# Substitutions in a minibinder for ribonucleotide reductase subunit beta

A pair of adjacent phenylalanines marked the middle of a largely helical site on ribonucleotide-diphosphate reductase subunit beta from Pseudomonas. The starting design, a 65-residue minibinder, laid two helices across this surface. No binder described here was made or assayed, and all structures and binding effects were computed.

Target sequence: TVDTDKELLRNLVAYYCVLEGIFFYCGFTQILSMGRRNKMTGVAEQFQYILRDESMHLNFGIDVINQIKIENPHLWDAEMKEEATQMILQGTQLEIEYARDTMPRGVLGMNAAMMEDYLKFIANRRLSQIGLKEEYPGTTNPFPWMSEIMDLKKEKNFFETRVIEYQTGGAIPVDERDHGLEEREELL

Starting binder: LTKEEAKRHIIEKVQFMVDILERAYDDLDDDDDDDDDEDKEIIEYLIDFLENRLPRYLKFIDKVF

Computed backbone of the complex, before any changes:
Amino acid sequence: TVDTDKELLRNLVAYYCVLEGIFFYCGFTQILSMGRRNKMTGVAEQFQYILRDESMHLNFGIDVINQIKIENPHLWDAEMKEEATQMILQGTQLEIEYARDTMPRGVLGMNAAMMEDYLKFIANRRLSQIGLKEEYPGTTNPFPWMSEIMDLKKEKNFFETRVIEYQTGGAIPVDERDHGLEEREELL
Amino acid sequence: LTKEEAKRHIIEKVQFMVDILERAYDDLDDDDDDDDDEDKEIIEYLIDFLENRLPRYLKFIDKVF
Repeated sequence: TVDTDKELLRNLVAYYCVLEGIFFYCGFTQILSMGRRNKMTGVAEQFQYILRDESMHLNFGIDVINQIKIENPHLWDAEMKEEATQMILQGTQLEIEYARDTMPRGVLGMNAAMMEDYLKFIANRRLSQIGLKEEYPGTTNPFPWMSEIMDLKKEKNFFETRVIEYQTGGAIPVDERDHGLEEREELL
Repeated sequence: LTKEEAKRHIIEKVQFMVDILERAYDDLDDDDDDDDDEDKEIIEYLIDFLENRLPRYLKFIDKVF
């Protein structure tokens, strides 16, 4: 009963936070880099929609995990938190090792070191989303265009263009901090 | 979500993505245009990328489920 419920919670974390939340996002960066080269833009557009659907599916899974935590705090004990953290870190390391083996043959503009930074960045986000401590301090997102691709139809021309151009002009930081960057990272 | 359900879902998702890429490859193969050769190589790379990742995902599922 409690063991069965903890096994369910572990399986949800493994599936949503690691398989969907780290493994597929790593794959999407490879595929969507084609669209940035203006190559096969019809295919890249299809995968852009797939990524947006996966983001909604991922966020649903995270919401389910967090609701189970709220309703069943006895399941989210120190042992379960440690197990969830380790699953995310192990999945992240698996993808880092894969990138080191394969990325010199990857698409233009990407290498294993950049992919490692991205994987650590996204792992921190998955940890934070389910209330766990970030384990890779100081990591930045080397592919900010992933966030831009995810929100193209909703905010690109109004907030992204205005914020970027205004920031390079050296103006008041209020416009710089408020709308573009935080919203793009949240979509991740 | 059981181990077998997780494996089935991952296989189906990877196959869905591969099917999109294979259709794009077939559409290029119908054209007799030399510029298509680079695009075909990129599609082949992405299919290979996805298919080589599938065993790693299944191994992860075996380990954690």

Each mutant was built on the current lead, initially the starting design, and compared with it. Substitutions always refer to the binder.

## M17R, L46E, I61P

The predicted binding outlook for M17R, L46E and I61P was negative. The mutant could not be placed reliably on the target. M17, in helix 1, had lain against target F24, F28 and F47. In helix 2, L46 had met target Q30, I31 and M34, and I61 target L19. Charges in greasy sites and a helix-breaking proline were all plausible causes.

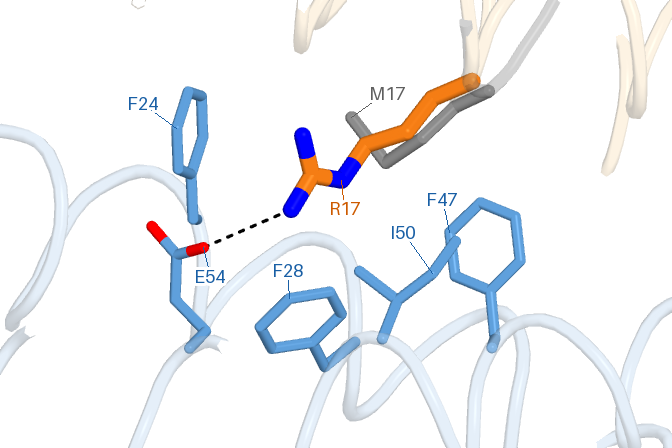
M17R near target F24, F28 and F47, with the old side chain gray, the new one orange and target residues blue. In every panel, a dashed line is a polar contact in that particular model; a bond that most other predictions lack is treated as absent in the text.

## L1I, E38W, D39Y

The complex bearing L1I, E38W and D39Y was predicted to be looser than the current lead's. No dependable binding geometry emerged. L1, in the N-terminal loop, had touched target Y15. E38 and D39, in helix 2, had formed salt bridges with target K39, which aromatic replacements could not supply.

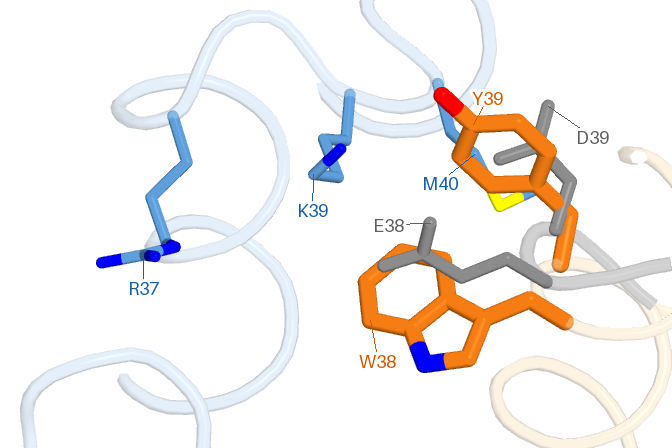
D39Y and E38W beside target R37, K39 and M40.

## H9V, F60V, I61W

Together, H9V, F60V and I61W were computed to be unfavorable for binding. The binder's placement was again uncertain. H9, in helix 1, had rested on target Y15, while F60, in helix 2, had covered target V18, L19 and F23. Shrinking F60 while enlarging neighboring I61 may have spoiled the fit.

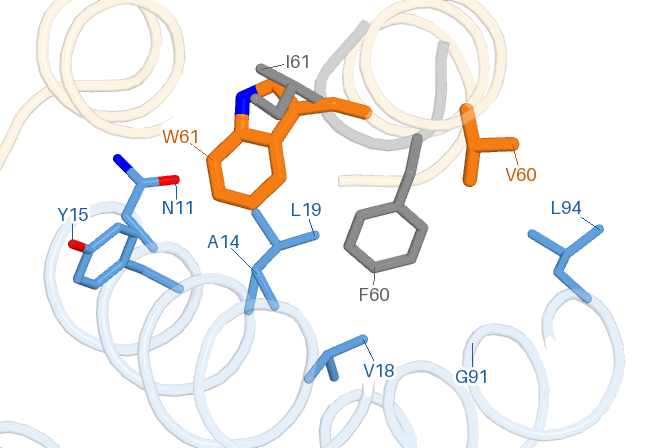
F60V and I61W near target Y15, V18 and L19.

## F49Y, N52D, Y57M

The F49Y, N52D, Y57M variant was predicted to bind more tightly and became the current lead. In helix 2, D52 hydrogen-bonded to target Y98, which asparagine had only grazed. M57 gave up tyrosine's hydrogen bond to the target F23 backbone but spread across L19, F23 and F24, plausibly suiting that nonpolar patch. Y49 kept its neighbors, though its backbone hydrogen bond to target Y98 was lost, as was the salt bridge from binder D39.

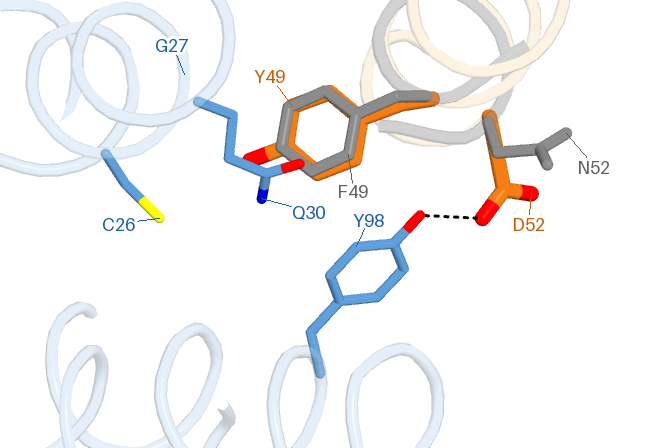
F49Y and N52D beside target G27, Q30 and Y98.

## I20W, V64A

For I20W with V64A, the modelled outlook was negative. In helix 1, W20 kept isoleucine's contact with target F47 and added Q46. Near the end of helix 2, A64 only brushed target M87, where valine had sat firmly. That loss or a poorly fitting tryptophan could have been responsible.

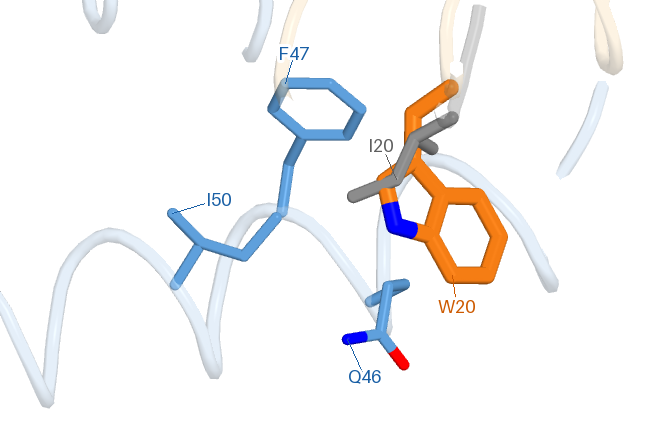
I20W near target Q46, F47 and I50.

## D39R, F60Q

With D39R and F60Q, the complex was expected to be looser. R39 stayed against target M40 and hydrogen-bonded to the N38 backbone. Q60, however, largely withdrew from the target's V18, L19 and F23, suggesting that a polar amide was a poor cover for this hydrophobic patch.

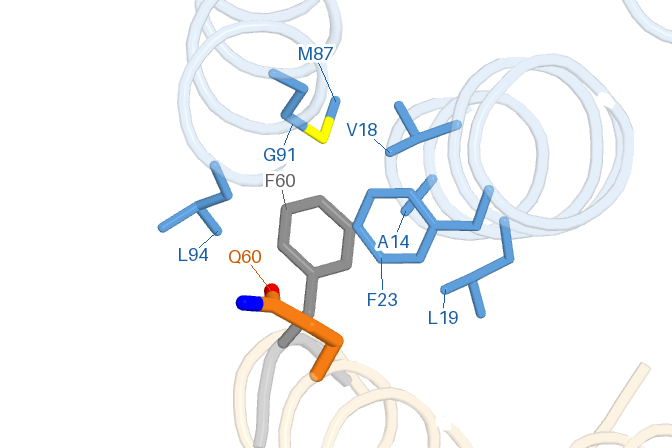
F60Q near target V18, L19 and F23.

## I20M, E38Q

I20M with E38Q was predicted to be strongly unfavorable. M20 reached target Q46 and I50 as well as F47, but neutral Q38 lost the salt bridge to target K39. The missing charge may have mattered, as may methionine's greater flexibility.

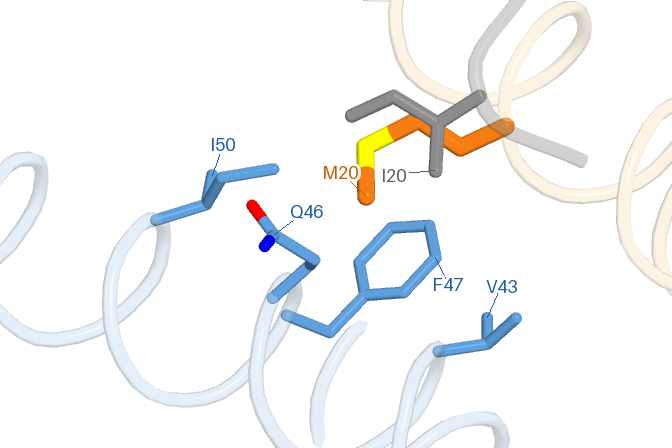
I20M near target Q46, F47 and I50.

## A6E, E38D, L50F

The A6E, E38D, L50F variant was modelled as binding less tightly. In helix 1, E6 stayed on target Y15 and added a hydrogen bond to N11. In helix 2, F50 met target G27 and I31 more fully than leucine had. The shorter D38 lost target K39, although binder D39 took up that salt bridge. Binder H9, D39 and Y49 lost packing, perhaps outweighing the gains.

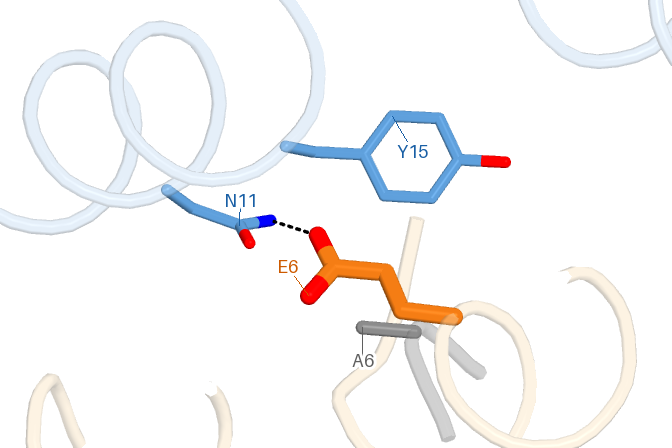
A6E beside target N11 and Y15.

## L1M, K40L

The computed outlook for L1M and K40L was positive, and both were carried forward. M1 lay against target Y15 as leucine had, and position 40, in helix 2, made no lasting target contact with either side chain. The contacts did not explain the gain.

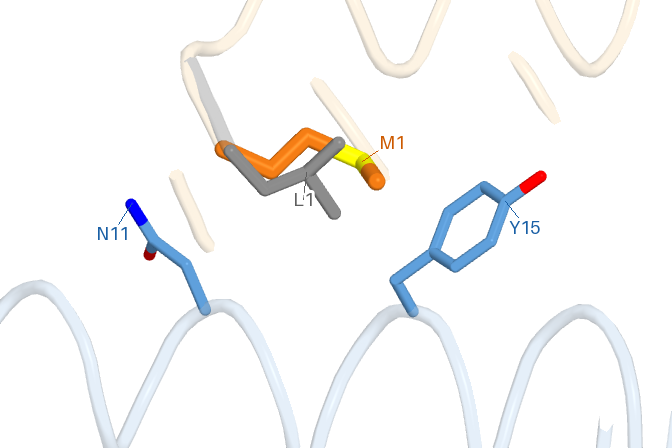
L1M beside target N11 and Y15.

## I20Y, L46Y, R56Y

A binder carrying I20Y, L46Y and R56Y was predicted to form a looser complex than the current lead. Y20 kept target F47, added V43 and Q46, and hydrogen-bonded to the G42 backbone. Y46 lost target M34, while Y56, in helix 2, rested on target Y98 as arginine had. The rings may have been too bulky for these sites.

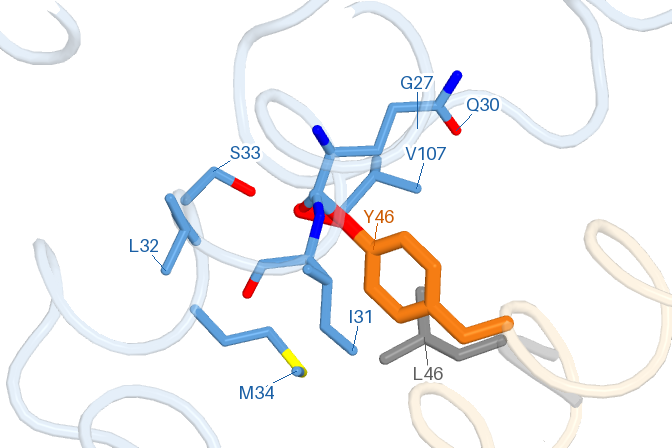
L46Y near target Q30, I31 and M34.

## A6N, E38D, L46I

A6N, E38D and L46I were computed to be highly unfavorable together. N6 loosened its contact with target Y15, and D38 again missed target K39. I46 kept target I31 and M34 but lost Q30, whose hydrogen bond with binder Y45 also disappeared. Leucine's shape may have mattered as well as its hydrophobicity.

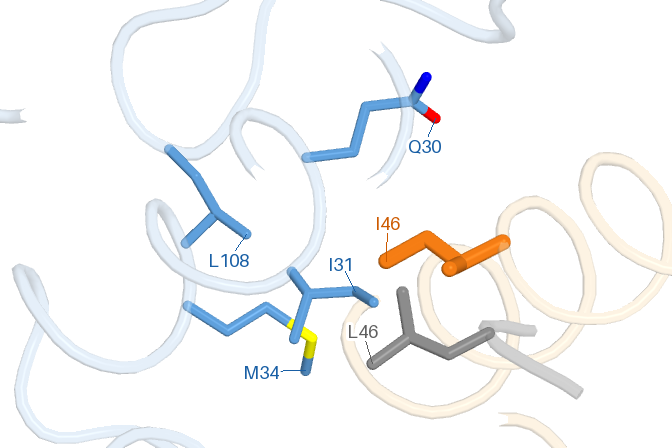
L46I near target Q30, I31 and M34.

## I20V, L21S, L46R

The I20V, L21S, L46R variant was predicted to bind far less tightly. V20 still met target F47 and added Q46, but S21, also in helix 1, nearly let go of F47. R46 hydrogen-bonded to target Q30, yet lost I31, and binder Y45 lost its own bond to Q30. The new polar contacts seemingly could not replace the nonpolar ones.

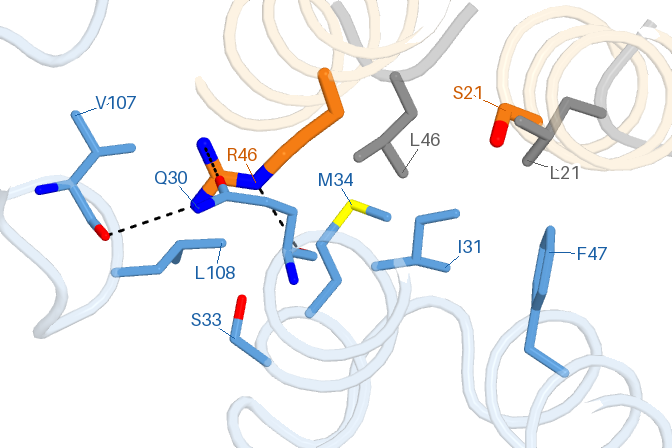
L46R and L21S near target Q30, I31 and F47.

## L21P, D52E, F60L

For L21P, D52E and F60L, the predicted outlook was sharply negative. P21 still touched target F47, though proline could have strained helix 1. E52 preserved the hydrogen bond to target Y98. L60 kept target V18 and L19 but lost F23, hinting that the larger ring was needed to span the patch.

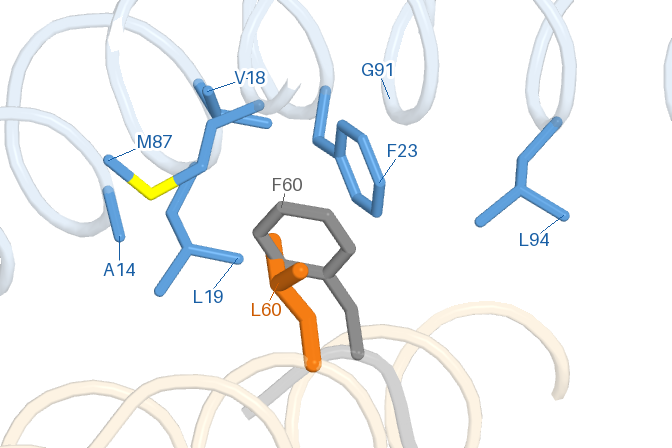
F60L near target V18, L19 and F23.

## I20F

With I20F alone, the modelled complex was far looser. Phenylalanine touched target V43, Q46 and I50 in addition to isoleucine's partner F47, so contacts did not explain the loss. Alongside the other replacements here, this suggested that isoleucine's particular shape mattered more than reach.

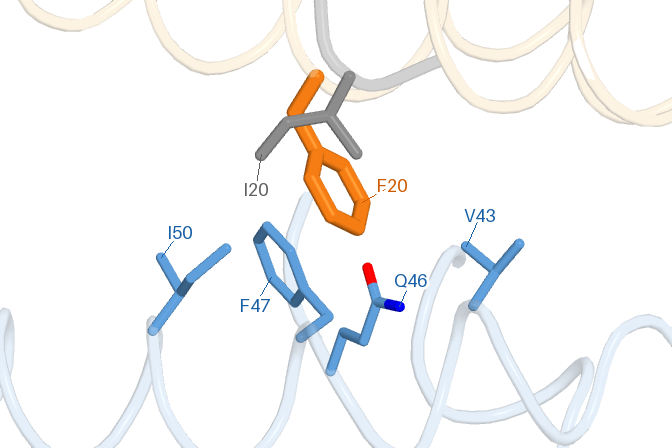
I20F near target V43, Q46, F47 and I50.

## M17Y, I61T, V64T

M17Y, I61T and V64T were predicted to be favorable and entered the current lead. Y17 kept target F24, F28 and F47, added I50 and hydrogen-bonded to E54. A ring tipped with a hydroxyl plausibly suited an aromatic pocket with an acidic edge, though its effect was not isolated. T61 eased away from target L19, while T64 settled against M87. Binder F65 gained packing and binder I10 lost some.

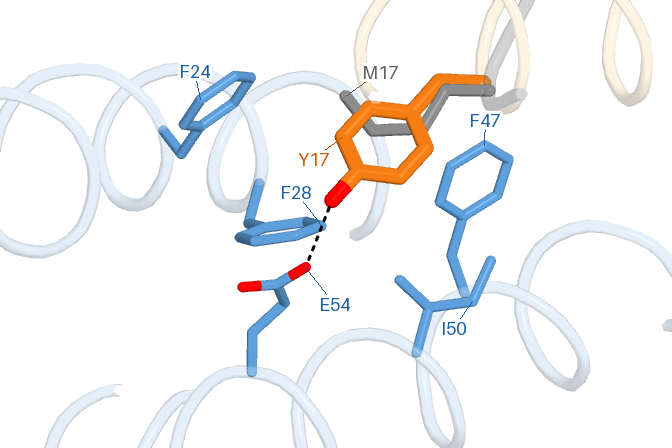
M17Y among target F24, F28, F47, I50 and E54.

## L46A, R56Y, M57K

The L46A, R56Y, M57K variant was expected to bind much less tightly. A46 retained only target I31. Y56 touched target L94 but lost arginine's hydrogen bond to its backbone and the contact with Y98. K57 kept target F23 but left L19 and F24. Reduced hydrophobic coverage was a likely cause.

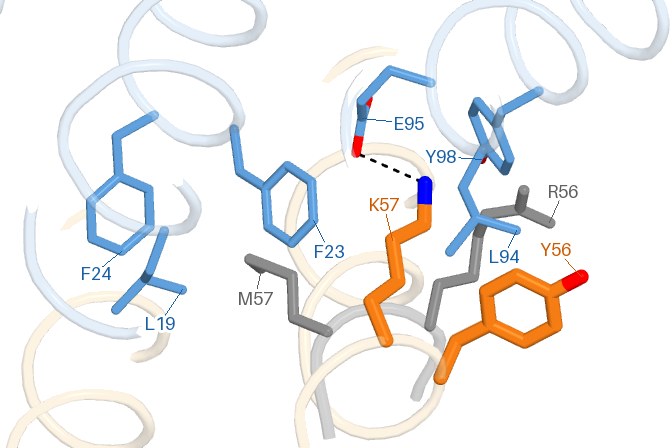
M57K and R56Y near target L19, F23, F24, L94 and Y98.

## R53L

The modelled outlook for R53L was positive, and it became the current lead. In helix 2, arginine had formed a salt bridge with target E95, hydrogen-bonded to the F23 backbone and touched Y98. Leucine instead lay against F23, and binder R56 took over the E95 salt bridge. The exchange apparently added nonpolar packing while keeping the target's acid paired.

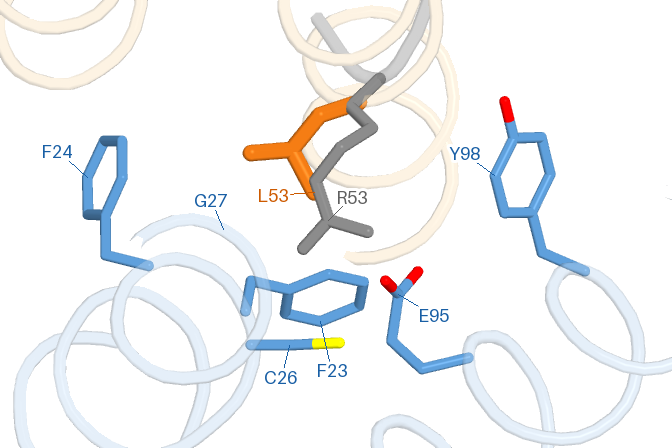
R53L near target F23, E95 and Y98.

## H9N, A24K

The complex bearing H9N and A24K was predicted to be about as tight as the current lead's, so neither was kept. N9 retained target Y15, and K24, in helix 1, met target V43 more fully than alanine had. Binder L28 lost target M40 and binder D39 lost its salt bridge, possibly offsetting that gain.

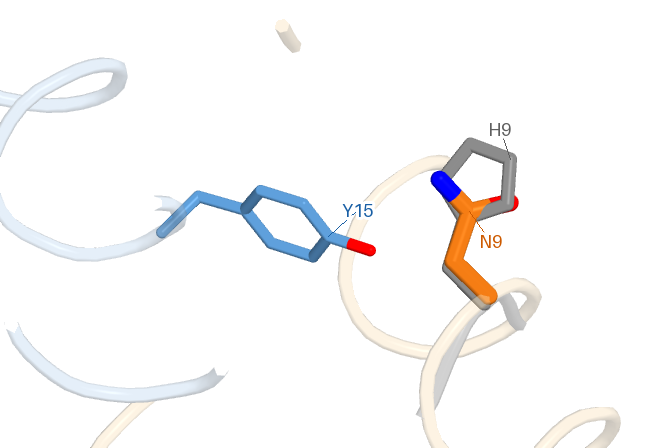
H9N beside target Y15.

## What the predictions favored

The best design carried L1M, M17Y, K40L, F49Y, N52D, R53L, Y57M, I61T and V64T. It had a confidently modelled interface and was predicted to bind far better than the start.

Final binder: MTKEEAKRHIIEKVQFYVDILERAYDDLDDDDDDDDDEDLEIIEYLIDYLEDLLPRMLKFTDKTF

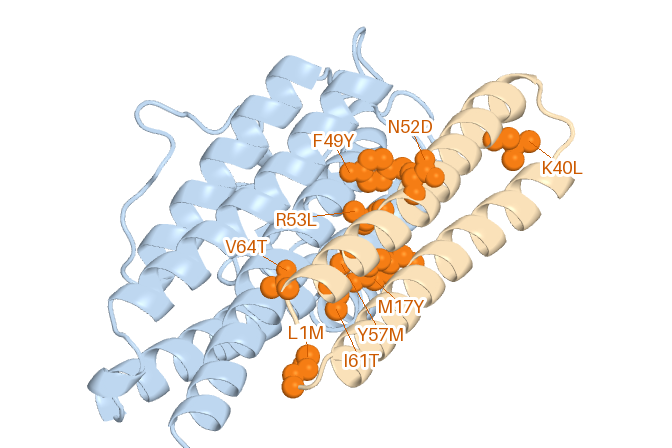
The final complex, with the target pale blue, the binder pale orange and side chains that differ from the start as orange spheres.

The predictions favored a well-fitted hydrophobic core. On binder helix 1, Y17 filled the aromatic pocket, with I20 and L21 against target F47. On helix 2, L46 covered target I31 and M34, while L53, M57 and F60 surrounded target F23.

Around that core, the favored designs paired binder K13 with target E20 and E54, acidic E38 and D39 with target K39, and R56 with target E95. Binder Y17, Y45 and D52 hydrogen-bonded to target E54, Q30 and Y98, respectively.

The predictions argued against replacing binder I20, L46, F60 or E38, putting positive charge at 17 or 57, or placing proline within the helices. Of the effects in this series, only those of I20F and R53L were isolated, so the other preferences remained inferences. Overall, this target appeared to want closely fitting nonpolar side chains at the center and matched polar partners at the rim.